Nanobody variants against Kin of IRRE-like protein 3

The target is Kin of IRRE-like protein 3.

Target sequence: GSSGSSGTLTVNGPPIISSTQTQHALHGEKGQIKCFIRSTPPPDRIAWSWKENVLESGTSGRYTVETISTEEGVISTLTISNIVRADFQTIYNCTAWNSFGSDTEIIRLKEQGSEMSGPSSG

Starting nanobody, numbered sequentially along the chain: QVQLQESGGGLVQAGGSLRLSCAAAGRTDSISDVGWFRQAPGKEREFVGTMNLIAGLTYYADSVKGRFIISRDNAKNTVYLQMNSLKPEDTAVYYCAARLKDEKRSEGFHYWGQGTQVTVSS

Every structure and binding outcome here is a computational prediction, and none comes from an experiment.

1. Q: What does N52->Y/I54->K/F109->L do to the starting nanobody? A: It is predicted to bind far more weakly, and it cannot be placed reliably on the target. In the starting model, binder N52 hydrogen bonds to target S102 and T104, I54 rests against target T104 and I106, and F109 covers target G101. A bulky tyrosine and a charged lysine may suit this strand poorly, though the substitutions cannot be judged separately. The start remains the working design.

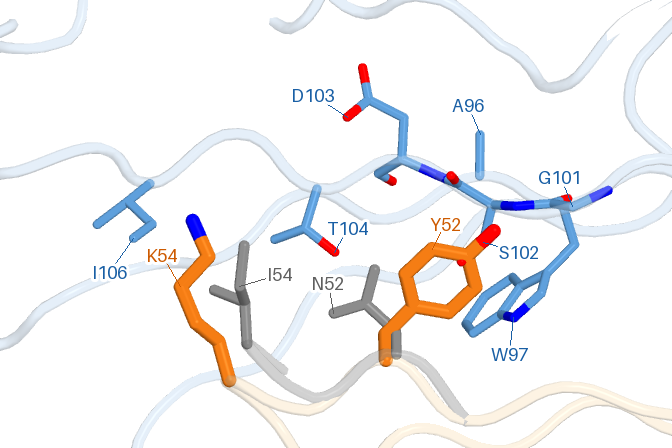
N52->Y and I54->K overlaid on the earlier pose near target S102, T104 and I106, with old side chains gray, new ones orange and target residues blue. Throughout, dashed lines are the polar contacts of just the one model drawn; the text counts only contacts that most of the models share.

2. Q: How does L57->S/Y59->R/F109->W fare? A: It scores far below the working design and is dropped. Binder L57 and Y59 originally lie against target W97, with Y59 also touching R45 and hydrogen bonding to D44. The variant has no dependable pose, but serine and arginine plausibly give the tryptophan less of the nonpolar cover it had.

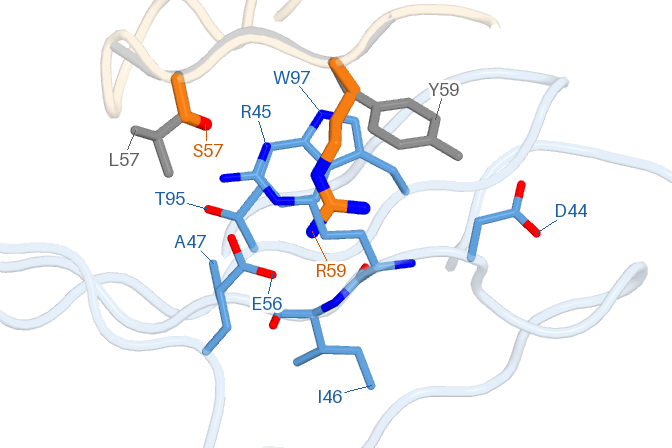
Y59->R and L57->S overlaid on the earlier pose near target D44, R45 and W97.

3. Q: What about D33->N/L57->N/R99->I? A: The calculation strongly disfavors it, leaving the binding mode uncertain and the working design unchanged. Binder D33 and R99 both hydrogen bond to target S102 in the starting model, R99 through the target's backbone. Isoleucine has no side-chain donor to replace that bond, and asparagine at 57 is a polar substitute for the leucine beside target W97.

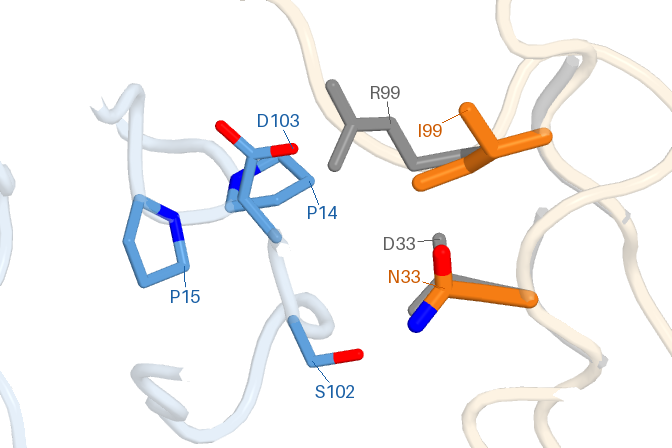
R99->I and D33->N overlaid on the earlier pose near target P14 and S102.

4. Q: Where does Y59->E/E107->R rank? A: It ranks lower and is set aside, with no trustworthy pose to inspect. Glutamate removes the binder's ring from target W97 and could bring a negative charge close to target D44. The other substitution reverses the charge of a CDR3 residue that lay against target V11, so either could contribute.

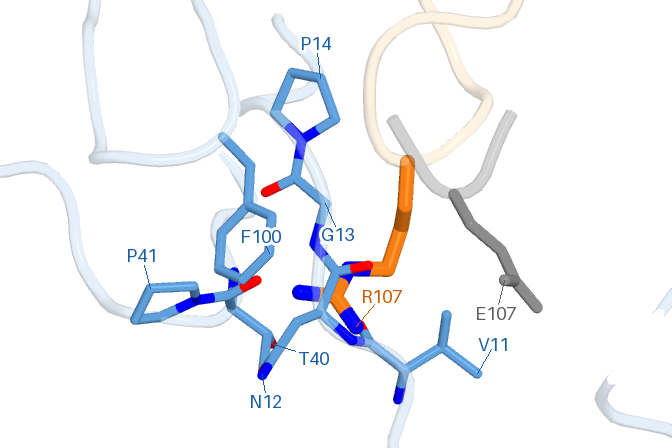
E107->R overlaid on the earlier pose near target V11 and P14.

5. Q: What happens with Y59->R/F109->M? A: This is expected to be a weaker binder, so the start stays. Arginine might pair with target D44, but target R45 is also close, and the model finds no convincing arrangement. Flexible chains replace two binder rings, which may mean poorer contact with target W97 and G101.

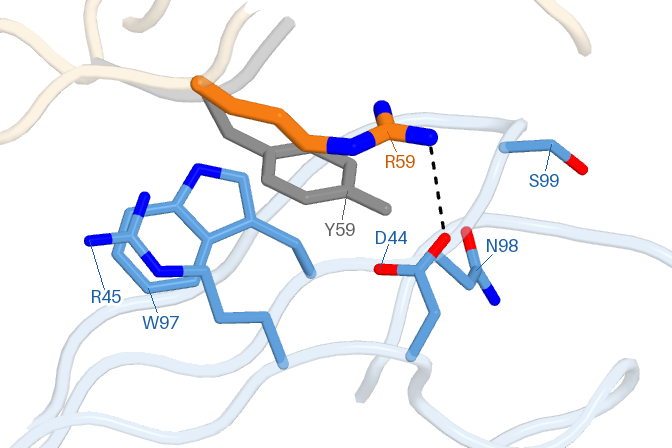
Y59->R beside target D44, R45 and W97.

6. Q: And Y59->H/F109->Y? A: It is predicted to bind more tightly and becomes the working design. Binder H59 still sits against target D44, R45 and W97, although the hydrogen bond to D44 is gone, and Y109 covers target G101 as phenylalanine did. The contacts do not explain the gain, but they suggest that a ring at 59 matters more than that bond.

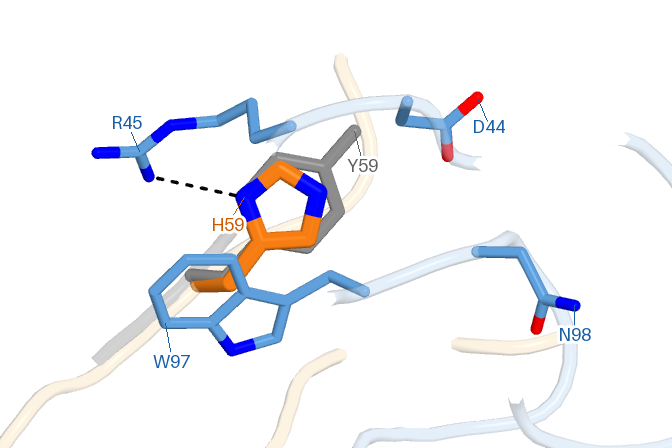
Y59->H beside target D44, R45 and W97.

7. Q: What follows from S106->R/Y109->F? A: The variant scores below the working design and is not kept. Binder S106 grazed target I16, whereas R106 grazes V11, and F109 has no consistent contact where tyrosine met target G101. Binder K104 also loses its salt bridge to target D103. Together these changes suggest a looser hold by CDR3.

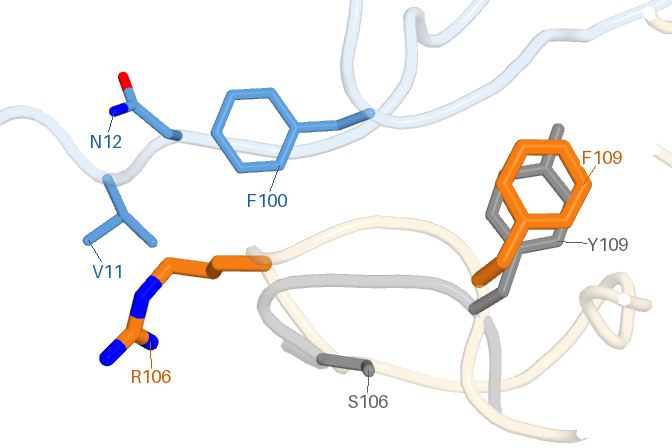
Y109->F and S106->R near target V11 and F100, with the old binder overlaid on the new pose.

8. Q: How does D33->E/S106->R/Y109->F compare? A: It ranks higher than the working design and replaces it. Only D33->E separates this variant from the previous one, so the glutamate makes the difference in this setting. Binder D33 hydrogen bonded to target S102; E33 keeps that bond, adds one to the S102 backbone and nestles against G101 and S102, probably thanks to its extra methylene. Binder R106 only brushes target P14, and F109 brushes F100 and G101. The gain comes even though binder N52 leaves target T95 and binder K104 loses its bonds to target I17 and E105.

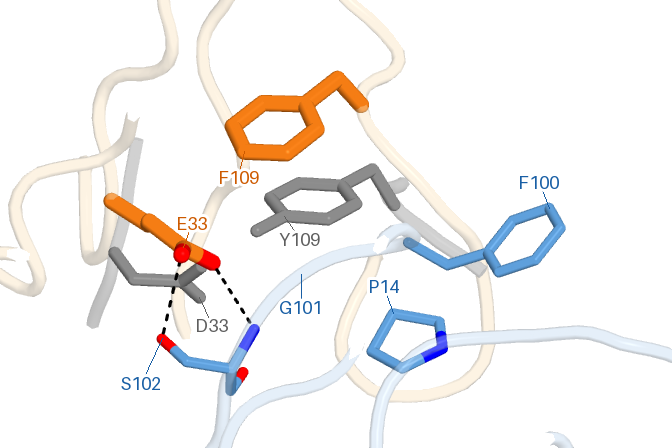
D33->E and Y109->F beside target F100, G101 and S102.

9. Q: What is the effect of E33->A/R99->Q/F109->W? A: Predicted binding is much weaker, and the variant is discarded. Binder A33 and Q99 make only glancing contact with target S102, giving up the hydrogen bonds from both positions along with the contact between binder R99 and target P14. W109 rests on target G101 and bonds to the backbone of F100, which apparently cannot make up for those losses.

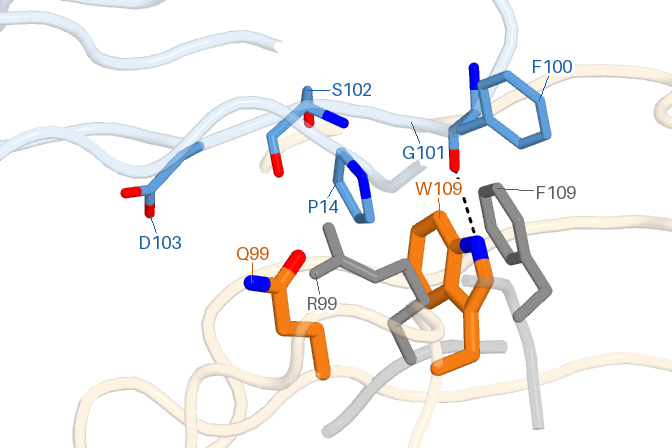
R99->Q and F109->W near target P14, F100, G101 and S102.

10. Q: Where does T50->D/T58->L/H110->G land? A: It is favored by the calculation, and all three substitutions enter the working design. Binder T50 scarcely reached target W97, while D50 lies against it and hydrogen bonds to both W97 and S102. A carboxylate can accept bonds from an indole NH and a serine hydroxyl, making D50 the likeliest contributor, though it is not tested alone. Binder 58 keeps its backbone bond to target R45, and 110 has no lasting contact before or after. Binder R106 now settles against target I16, close to the like charge of target R38.

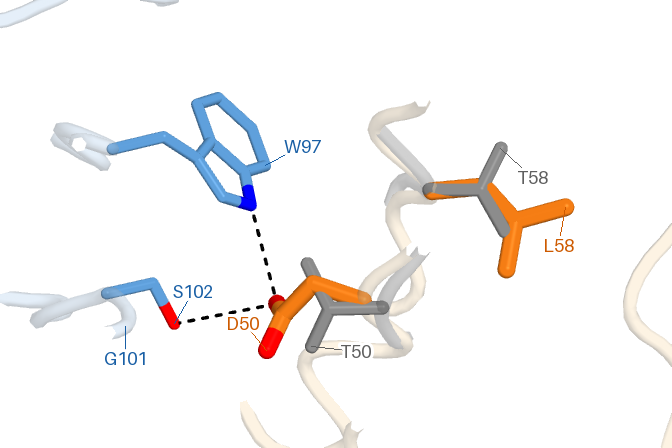
T50->D and T58->L with target W97, G101 and S102.

11. Q: What does L57->I/L58->E/R99->K do? A: It is predicted to bind more weakly and is not carried forward. Binder I57 touches target V54 and W97 as leucine did, and E58 retains the backbone bond to target R45. K99 still bonds to the backbone of target S102 but loses contact with P14, perhaps for want of arginine's flat guanidinium group. Binder D50 also loses its bond to S102.

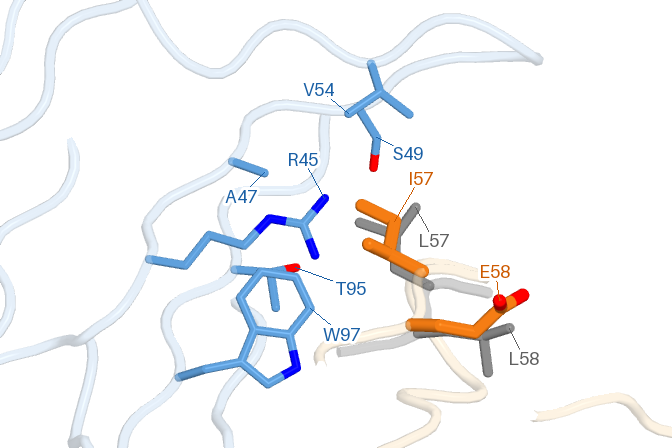
L57->I and L58->E near target R45, V54 and W97.

12. Q: How about L57->N/L58->I/R106->W? A: It ranks far lower, with no reliable placement, so the working design stands. Asparagine again takes a nonpolar binder side chain away from target W97, and here from V54 too. Tryptophan removes the like-charge pairing with target R38, but its bulk may not fit where binder R106 met target I16.

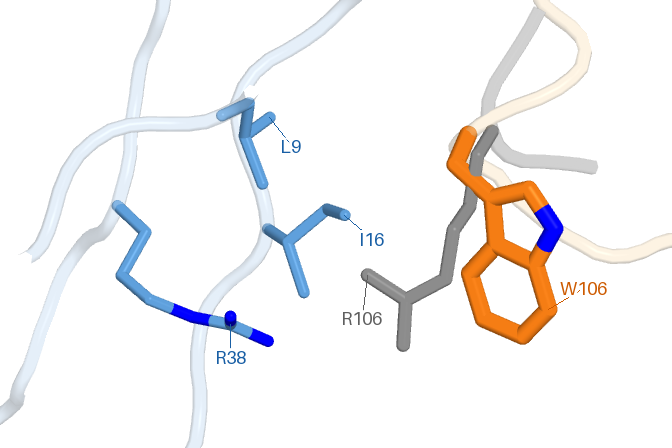
R106->W overlaid on the earlier pose near target L9, I16 and R38.

13. Q: What comes of I54->F/L58->W/H59->V? A: This is expected to be a much weaker binder and is dropped. Its pose is unresolved, so any explanation is tentative. Valine removes the binder ring that lay against target R45 and W97, while phenylalanine may crowd the spot that binder I54 filled beside target T104 and I106.

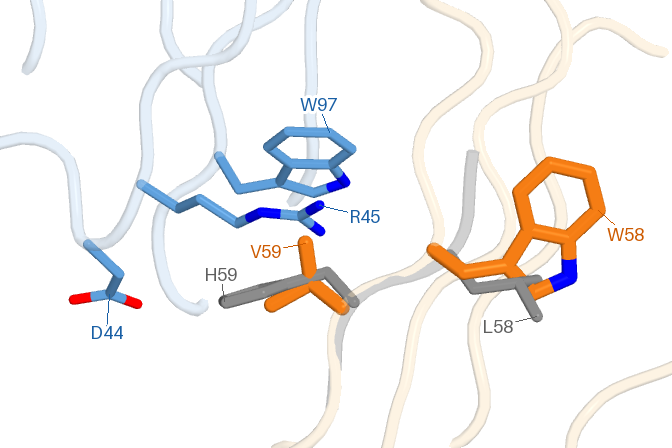
H59->V and L58->W overlaid on the earlier pose near target D44, R45 and W97.

14. Q: How is D50->H/A55->F/L57->M rated? A: It scores far below the working design and is not adopted. No credible complex emerges. Histidine replaces the binder carboxylate that linked target W97 and S102, and methionine alters the contact with target V54 and W97. Binder A55 sat lightly against target S49, N93, T95 and T104, where a phenyl ring may lack room.

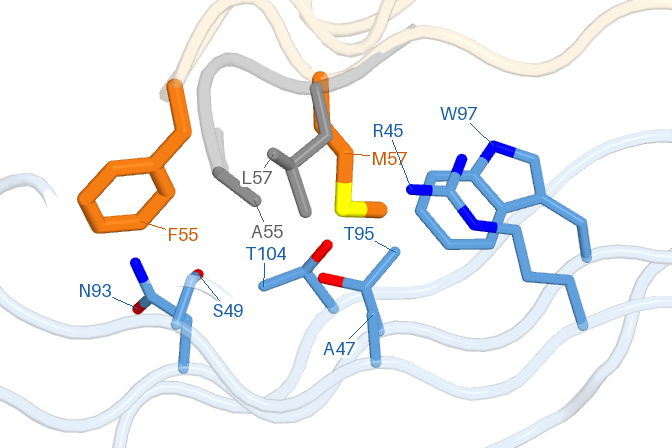
A55->F and L57->M overlaid on the earlier pose near target S49, T95 and W97.

15. Q: What does A55->L/R106->P/F109->M give? A: It is heavily disfavored by the calculation, its placement is uncertain, and the working design is retained. Leucine again adds bulk at binder 55. Proline could bend CDR3 and cannot match arginine's reach toward target I16, while methionine removes the ring over target G101. Their separate effects are unknown.

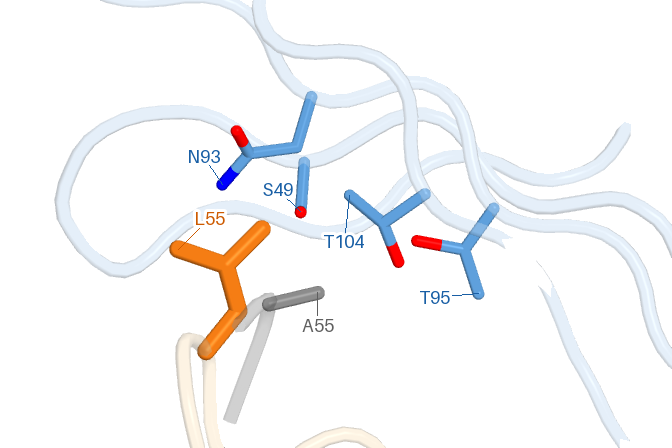
A55->L overlaid on the earlier pose near target S49, N93, T95 and T104.

The best design overall is variant 10, which carries D33->E/T50->D/T58->L/Y59->H/S106->R/H110->G relative to the start. It has a confidently modelled interface and is predicted to bind far more tightly than the starting nanobody.

Final sequence: QVQLQESGGGLVQAGGSLRLSCAAAGRTDSISEVGWFRQAPGKEREFVGDMNLIAGLLHYADSVKGRFIISRDNAKNTVYLQMNSLKPEDTAVYYCAARLKDEKRREGFGYWGQGTQVTVSS

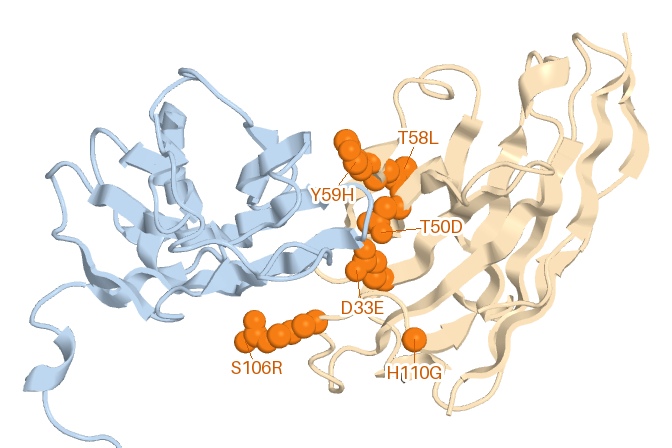
The whole final complex, with the target pale blue, the binder pale orange and side chains that differ from the start as orange spheres.

The predictions favor a binder that surrounds target S102 with hydrogen bonds and covers target W97. For S102, that means glutamate at binder 33, aspartate at 50, asparagine at 52 and arginine at 99, with D50 also bonding to W97 and R99 leaning on target P14. For W97, they favor leucine at binder 57 and a ring such as histidine at 59, next to the backbone bond from binder 58 to target R45. Around this center, binder I54 meets target T104 and I106, F47 meets target S99, R106 meets target I16, and an aromatic ring at 109 covers target G101.

The calculations argue against polar residues at binder 57, charged or small residues in place of the ring at 59, bulk at 55, and giving up the S102 bonds from 33, 50 or 99. These substitutions all came in combinations, so the cautions are inferences. The best-supported single change is the longer acidic side chain at binder 33.